Designing a minibinder against a DUF1810 domain-containing protein

How does a small helical protein grip a surface that mixes aromatic rings, small hydroxyl groups and charges? Rings offer nonpolar packing, hydroxyls need well-placed hydrogen-bond partners, and charged groups are costly to take out of water. This site on a DUF1810 domain-containing protein from Pseudomonadota presents all three to an 81-residue minibinder.

Target sequence: MTDSLNRFVEAQDASYEMALREIQNGRKQSHWMWYIFPQLRGLGHSSTSVYFGIRDRAEAQDYLNHPVLGPRLQQITKAVLDSGQSVLSLFGSIDALKFSSCMTLFAAITDENSVFAEALSRITATDQKTLKMLHLTD

Starting binder: PSEEQNKEAVEVNKMTLDALKEEKKEGVKFSSDYIRFMMSIFEGVRKKYPDNEELKKILDEIFAIYAEFLKEAEAAEAAAQ

In silico complex, binder last:
Amino acid sequence: MTDSLNRFVEAQDASYEMALREIQNGRKQSHWMWYIFPQLRGLGHSSTSVYFGIRDRAEAQDYLNHPVLGPRLQQITKAVLDSGQSVLSLFGSIDALKFSSCMTLFAAITDENSVFAEALSRITATDQKTLKMLHLTD
Amino acid sequence: PSEEQNKEAVEVNKMTLDALKEEKKEGVKFSSDYIRFMMSIFEGVRKKYPDNEELKKILDEIFAIYAEFLKEAEAAEAAAQ
């Protein structure tokens, strides 16, 4: 496992448990969306989106294979599915789009049985910008 | 940290600095809580890579820009109260 993903581990060290708790309580209240549900680089142009942007398909695969980050992403996505809340209610409109982008990215590198594919079928929509950009980095 | 980790840290933080410079030029507004959170993230990066002089220079610039954003945010928030 490479240490190239340390920016996510560092951000999550103090915040992952809080993020999970907020989802379980039904509403995001803190600043964690960019590094808990990362997006493909290039979708957002803010400095925060640049810092936490997933570079390409290979980095997304490394993220999911990471012994800490992969299981966390699966766990917290399952918590969203189990919350009983709409993505809009849980995240608000802007962060709901970030969630859609994250699920689209990770579903694209997994199979139809993944928690990410389940999220796209049940609670959010495919982000066509993410798919288009992912094909361009192929 | 490995050579690869040092190189990646420089690349990512340089890209971030360039985006911050554009946000400053454009007059983007951030809350003080958001700014403090991001500053804490970059403080962690500084601690992780204490011997990377190129990264240190980049982080010094990042902190300088965030300090200006923080001053503006605190002033705006005080006026709104």

Two binder helices face the site. Helix 1 runs from target Asp3 past Tyr51 to Ser47, while helix 2 meets target Ala11, Trp34, Tyr35, Thr48, Tyr51 and Phe52. Every swap is made in the binder, and each variant is compared with the baseline, the best design so far. All structures and outcomes here are computed, and none comes from an experiment.

Variant 1. Is there any binding benefit from Phe37→Ile with Met38→Glu? Prediction: None; the pair is a large liability. In the baseline, these helix 2 residues rest against target Tyr35 and Phe52, respectively. The variant cannot be placed reliably on the target. Losing a ring and putting a charge beside an aromatic surface could each be costly, but their effects are not separated here.

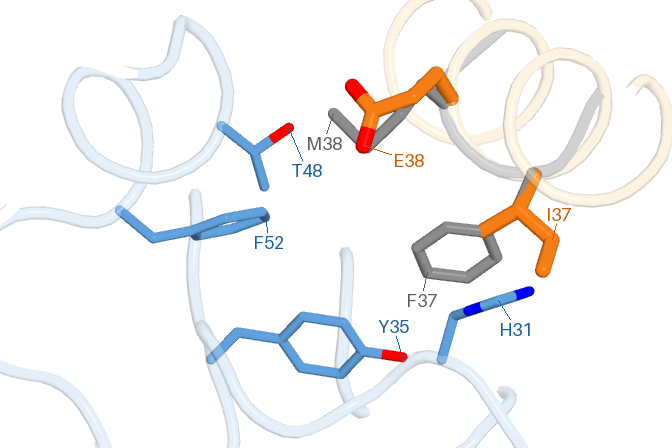
Phe37→Ile and Met38→Glu overlaid on the baseline pose, with old side chains gray, new ones orange, and target residues, including Tyr35 and Phe52, blue. Only one of the repeated predictions is pictured each time, with dashes for its possible hydrogen bonds; a bond that most other predictions lack is treated as absent in the text.

Variant 2. Do Phe30→Val and Tyr34→His weaken or strengthen the binder's grip? Prediction: They strengthen it greatly, and this becomes the baseline. Binder position 30, in a loop, has no consistent target contact with either residue. On helix 2, His34 lies against target Trp34 and Thr48 and hydrogen-bonds to Thr48, just as tyrosine does. The smaller ring may fit more comfortably, but the unchanged contacts do not explain the gain.

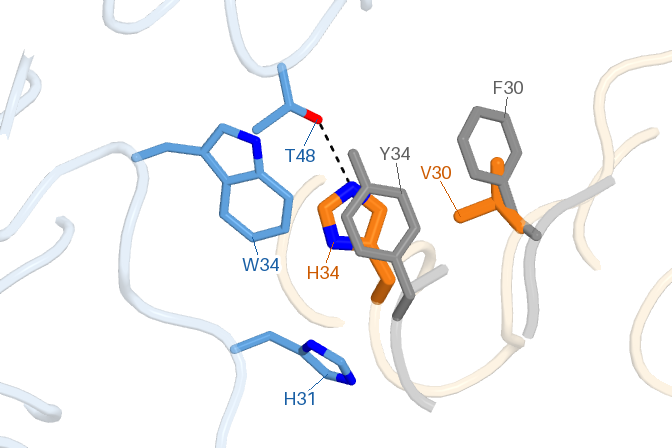
Tyr34→His and Phe30→Val, with target His31, Trp34 and Thr48.

Variant 3. Would I regret ordering Gly44→Lys with Lys48→Leu? Prediction: Probably; binding gets much worse. On helix 2, Gly44 only grazes target Glu10, whereas Lys44 forms a salt bridge with it. Leu48 settles against target Asn6, replacing lysine's faint contacts with Asp3, Asn6 and Glu10. The added contacts leave the decline unexplained, although an exposed salt bridge often earns little in competition with water.

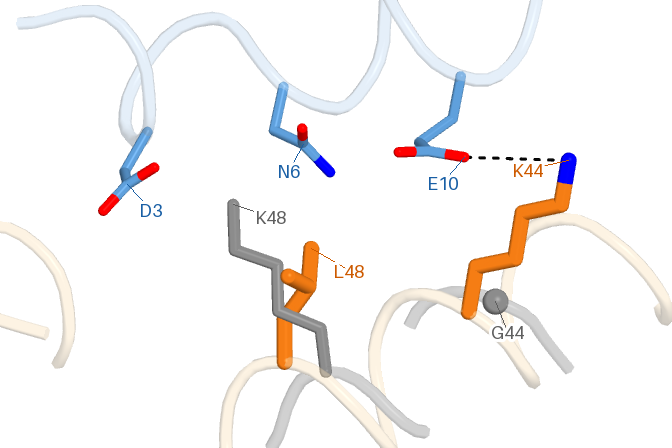
Gly44→Lys and Lys48→Leu, with target Asp3, Asn6 and Glu10.

Variant 4. Do Met15→Leu, Val30→Phe and Phe42→Met raise binding? Prediction: They do, and all three enter the baseline. Leu15 on helix 1 keeps methionine's contact with target Arg41 but loses Val50. The restored Phe30 brushes target Ser47, and Met42 on helix 2 takes over the contact with target Tyr51. Binder Ile41 and Val45 also gain target Glu10 and Arg7, respectively. Helix 2 may sit more snugly, though no single swap can take the credit.

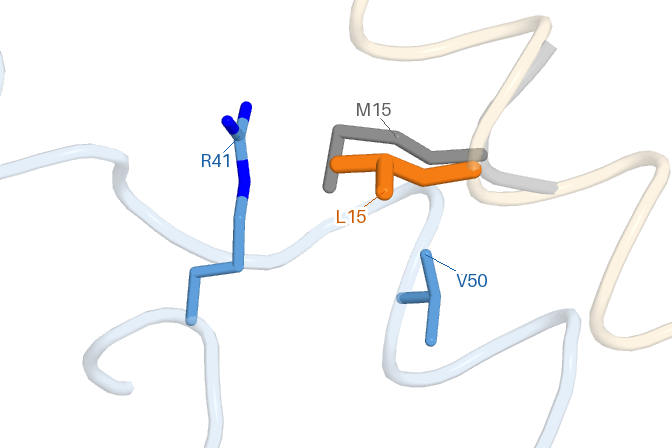
Met15→Leu, with target Arg41 and Val50.

Variant 5. Does Glu23→Ala bring any binding benefit? Prediction: None; it is a severe liability. Glu23 on helix 1 touches target Ser47 and hydrogen-bonds to both its backbone and its side chain. Alanine's methyl group can make neither bond, and no dependable binding arrangement emerges. Because the swap is made alone, it suggests that the carboxylate anchors this end of the helix.

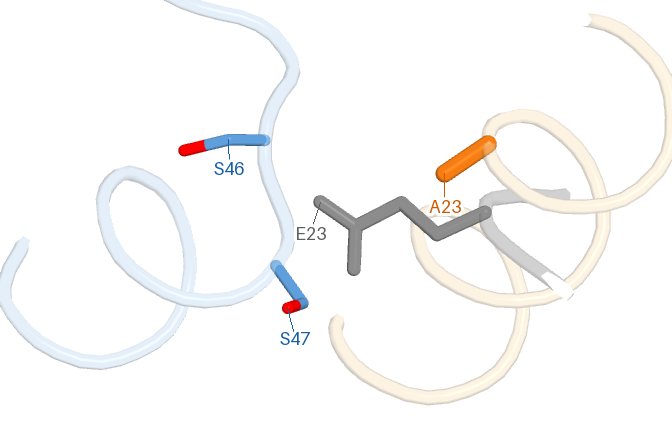
Glu23→Ala, with target Ser46 and Ser47.

Variant 6. Does Glu8→Arg loosen or tighten the grip? Prediction: It tightens it, and Arg8 joins the baseline. Glu8 on helix 1 forms salt bridges with target Arg41 and Arg55 but lies near the negative Glu59. Arg8 instead rests against target Ser4 and Arg55, despite sharing the latter's charge. Binder Gln5 gains target Thr2, while binder Thr16 loses Ser47. Charge pairing does not explain this result; packing by the longer side chain may contribute.

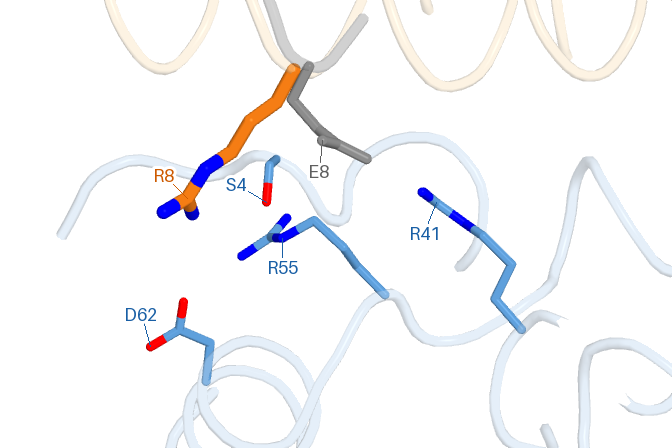
Glu8→Arg, with target Ser4, Arg41, Arg55 and Asp62.

Variant 7. Are Gln5→Glu, Glu23→Tyr and Ile41→Leu swaps I would regret? Prediction: Probably; binding falls sharply. In the baseline, Gln5 meets target Thr2, Glu23 bonds to target Ser47, and Ile41 nestles among target Arg7, Glu10, Ala11 and Tyr51. The variant's placement is too uncertain to give new contacts. Losing the Glu23 carboxylate could suffice, as variant 5 suggests, so the other swaps cannot be judged.

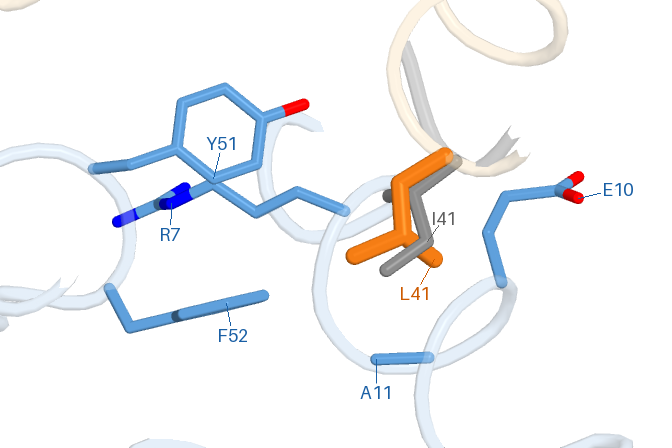
Ile41→Leu overlaid on the baseline pose, with target Arg7, Glu10, Ala11 and Tyr51.

Variant 8. Does Ala19→Val with Met42→Arg raise binding? Prediction: It does not; it lowers it. Val19 on helix 1 adds target Ser46 to alanine's contact with Ser47, and binder Thr16 regains Ser47. Arg42 lies against target Tyr51, as methionine does. Valine may crowd the serines, or arginine may partly bury its charge, but the contacts show no clear cause.

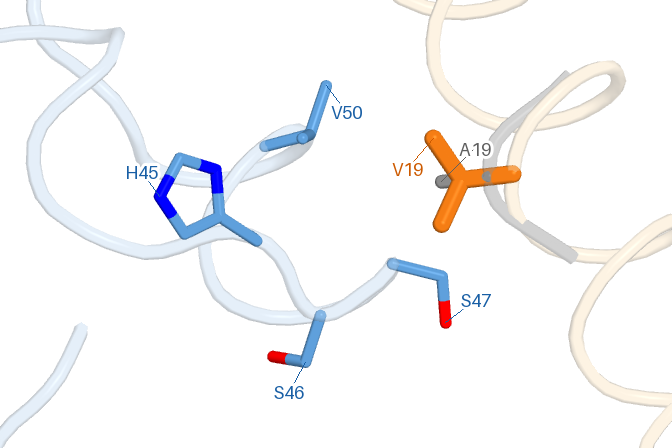
Ala19→Val, with target His45, Ser46, Ser47 and Val50.

Variant 9. Is any binding gained from Gln5→Asn with Leu20→Tyr? Prediction: None; these helix 1 swaps are a major liability. Asn5 trades target Thr2 for Met1 and Asp3, while Tyr20 keeps leucine's contact with target Ser47. On helix 2, His34 loses target Trp34 and Val45 loses target Asn6. One or both swaps may therefore disturb the seating of the neighbouring helix.

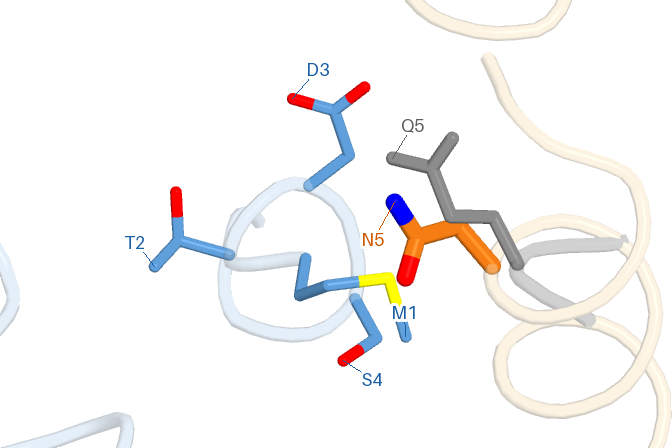
Gln5→Asn, with target Met1, Thr2, Asp3 and Ser4.

Variant 10. Do His34→Arg and Met42→Phe weaken or strengthen the hold on the target? Prediction: They weaken it greatly. Arg34 still reaches target Trp34 but gives up both packing and hydrogen bonding with Thr48. Phe42 keeps target Tyr51. Along helix 1, Gln5, Arg8 and Val12 lose target Thr2, Arg55 and Arg7, respectively, though Thr16 regains Ser47. The missing hydrogen bond is a plausible cause, but undoing part of variant 4 may also matter.

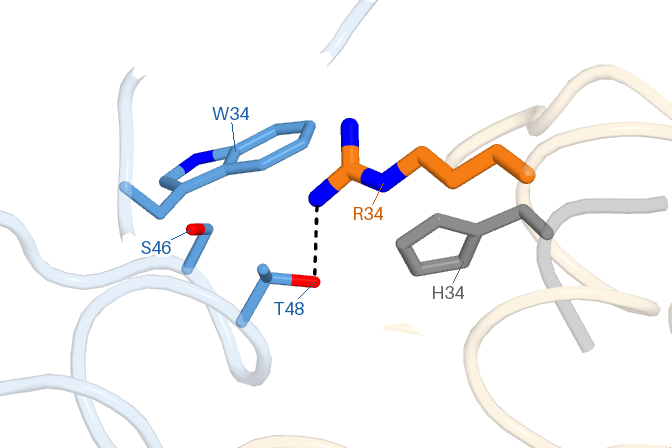
His34→Arg, with target Trp34, Ser46 and Thr48.

Variant 11. Would I regret combining Thr16→Ala, Leu20→Arg and Lys48→Arg? Prediction: Probably; binding is far worse. The binder adopts a different pose. Its position 16 moves from target Tyr51 to Glu10. Arg20 leaves target Ser47 for a salt bridge with Glu10 and a hydrogen bond to Tyr51. Binder Arg48 leaves target Asn6 for Ala14 and the Asp13 backbone. These new polar contacts apparently cannot replace the original fit.

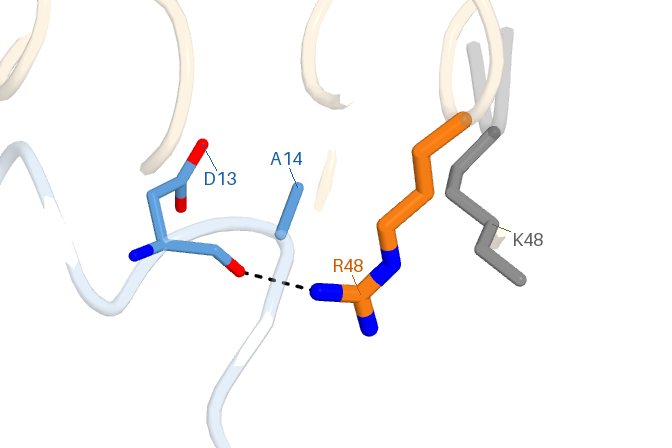
Lys48→Arg, with the baseline binder overlaid on the variant's pose beside target Asp13 and Ala14.

Variant 12. Do Val12→Lys, Glu23→Phe and Phe37→Ile increase binding? Prediction: They do not; they lower it drastically. Baseline Val12 sits against target Arg7 and Tyr51, Glu23 bonds to target Ser47, and Phe37 meets target Ala11 and Tyr35. No trustworthy complex is obtained for the variant. Phenylalanine cannot supply glutamate's hydrogen bonds, and a lysine near target Arg7 may add repulsion. Ile37 again appears only alongside other swaps.

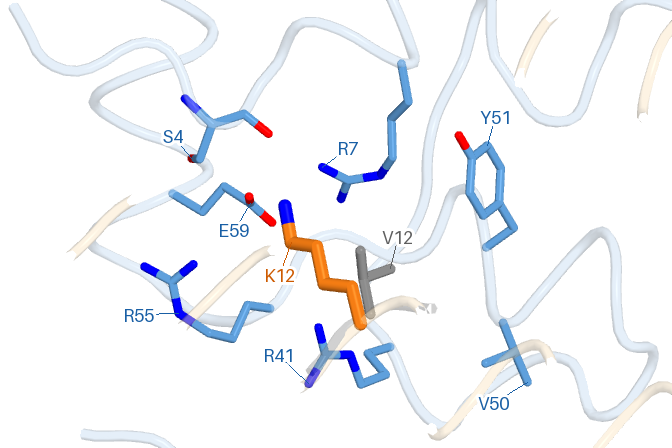
Val12→Lys overlaid on the baseline pose, with target residues including Arg7, Arg41, Val50 and Tyr51.

Variant 13. Is there a binding benefit from Asn13→Asp with Ile41→Thr? Prediction: None; the cost is large. Asn13 on helix 1 only skims target Tyr51, whereas Ile41 spans that ring and target Arg7, Glu10 and Ala11. The variant finds no convincing position. A polar hydroxyl in a packed spot could be responsible, as could the new charge near the ring.

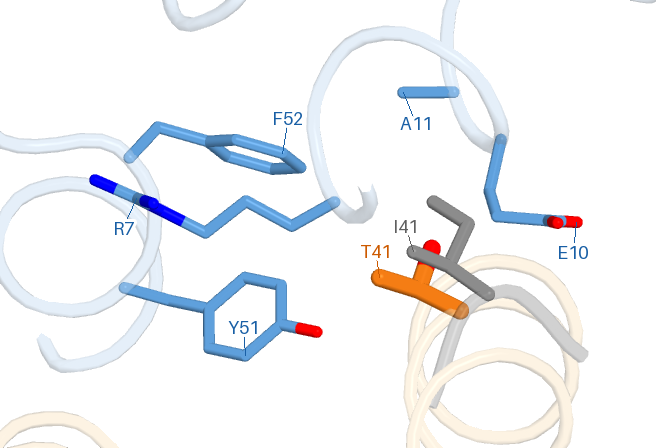
Ile41→Thr overlaid on the baseline pose, with target Arg7, Glu10, Ala11 and Tyr51.

Variant 14. Do Val12→Ala, Leu20→Val and Tyr49→Leu loosen or tighten the grip? Prediction: They loosen it greatly. In the baseline, Val12 contacts target Arg7 and Tyr51, Leu20 contacts target Ser47, and the loop residue Tyr49 lightly brushes target Asp3, Ser4 and Asn6. Where the variant sits is unresolved. All three side chains shrink, so a cumulative loss of packing is a reasonable inference.

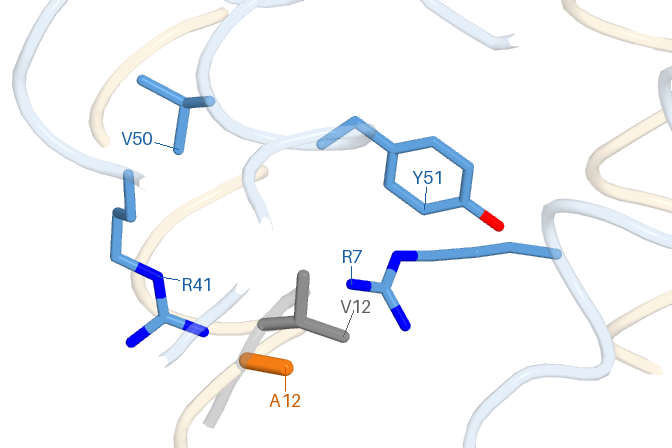
Val12→Ala overlaid on the baseline pose, with target Arg7, Arg41, Val50 and Tyr51.

Variant 15. Is Ile41→Val something I would regret ordering? Prediction: Not really; binding is about the same, and the baseline keeps isoleucine. Val41 preserves the contacts with target Arg7, Glu10, Ala11 and Tyr51. Both side chains are nonpolar and branch close to the backbone, so isoleucine's extra carbon seems dispensable.

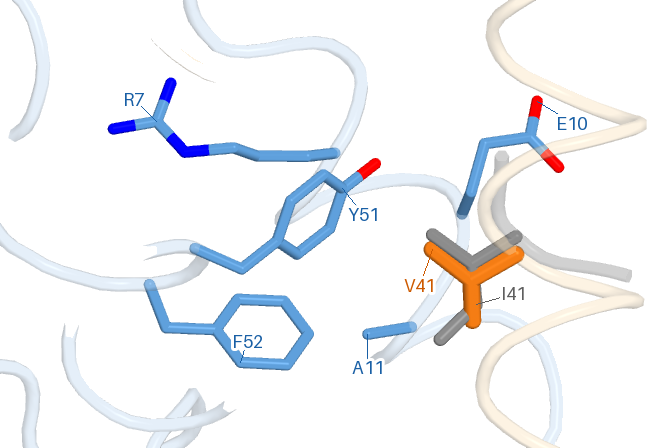
Ile41→Val, with target Arg7, Glu10, Ala11, Tyr51 and Phe52.

Variant 16. Does Asn13→Ile raise binding? Prediction: It does not; it lowers it steeply. Ile13 turns a glancing contact with target Tyr51 into fuller packing, and binder Ala19 gains target Val50. However, binder Gln5, Arg8 and Ile41 lose target Thr2, Arg55 and Arg7, respectively. The branched nonpolar side chain may gain its local fit by nudging the rest of the interface out of place.

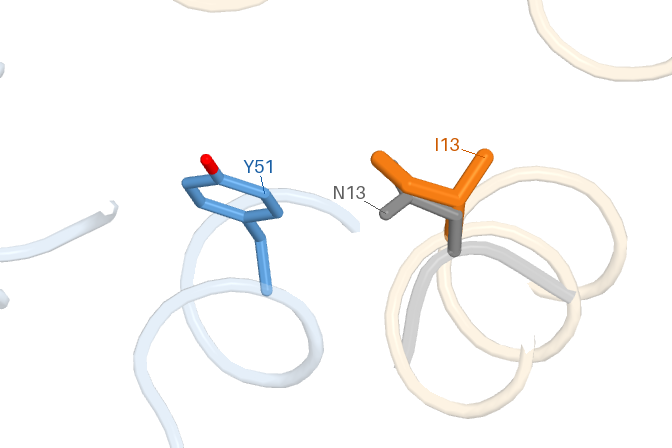
Asn13→Ile, with target Tyr51.

Variant 17. Does binding benefit from Val45→Ala? Prediction: No benefit and no real harm, so valine stays. On helix 2, Val45 rests against target Asn6 and Arg7, while alanine only just reaches Asn6. Binder Thr16 regains target Ser47, and binder Gln5 loses Thr2. The packing at position 45 appears to contribute little.

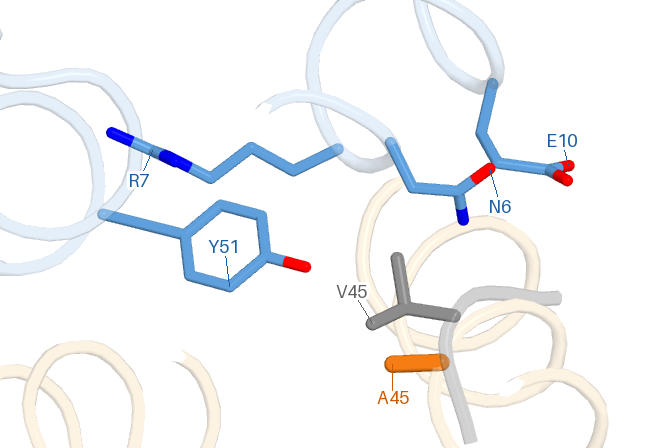
Val45→Ala, with target Asn6, Arg7, Glu10 and Tyr51.

Variant 18. Do Val12→Ala and Glu23→Asp weaken or strengthen the grip? Prediction: They weaken it greatly. Ala12 loses target Arg7 and Tyr51 and merely grazes Arg41. Asp23 keeps the hydrogen bonds to target Ser47 but loses the packing against Ser46 and Ser47. Binder Ala19 gains target Val50, and binder Gln5 loses Thr2. Either shortened side chain could be responsible; retaining the hydrogen bonds does not protect this pair.

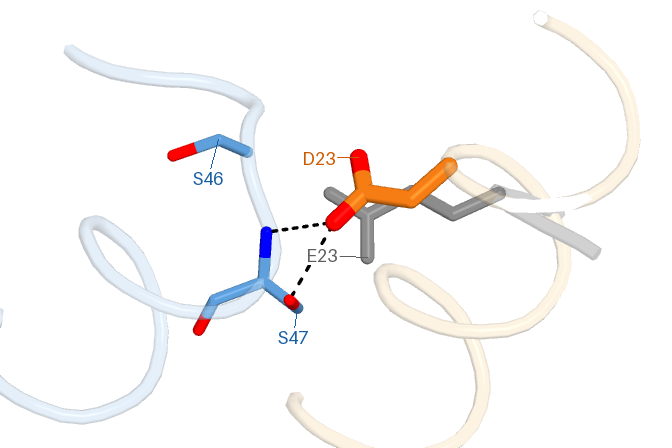
Glu23→Asp, with target Ser46 and Ser47.

The best design overall is variant 6, which has a confidently modelled interface and is predicted to bind far better than the start. It carries Glu8→Arg, Met15→Leu, Tyr34→His and Phe42→Met, with position 30 back at its original phenylalanine.

Final binder: PSEEQNKRAVEVNKLTLDALKEEKKEGVKFSSDHIRFMMSIMEGVRKKYPDNEELKKILDEIFAIYAEFLKEAEAAEAAAQ

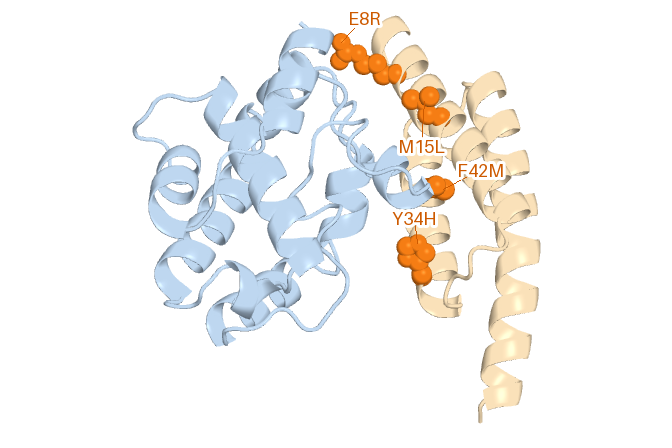
The whole final complex, with the target pale blue, the binder pale orange, and side chains that differ from the start as orange spheres.

What does this target want from a binder? At its hydroxyl-rich patch, the predictions favor glutamate at binder position 23, hydrogen-bonded to target Ser47. They also favor histidine at 34, touching target Trp34 and bonded to Thr48, although that swap is never tested alone.

Around target Tyr35, Tyr51 and Phe52, they favor uncharged packing from binder Val12, Thr16, Phe37, Met38 and Met42, on evidence from combined swaps, and isoleucine or valine at 41. Near the target's arginines, the favored binder has Arg8 and Leu15, with Glu11 forming a salt bridge to target Arg41. Binder position 13 does better with asparagine than isoleucine, while 45 accepts valine or alanine.

The predictions argue against removing the Glu23 carboxylate, putting charges into the nonpolar face, or shrinking several contact residues together. They also give no reason to prize a new salt bridge or closer contact without checking what happens across the rest of the interface.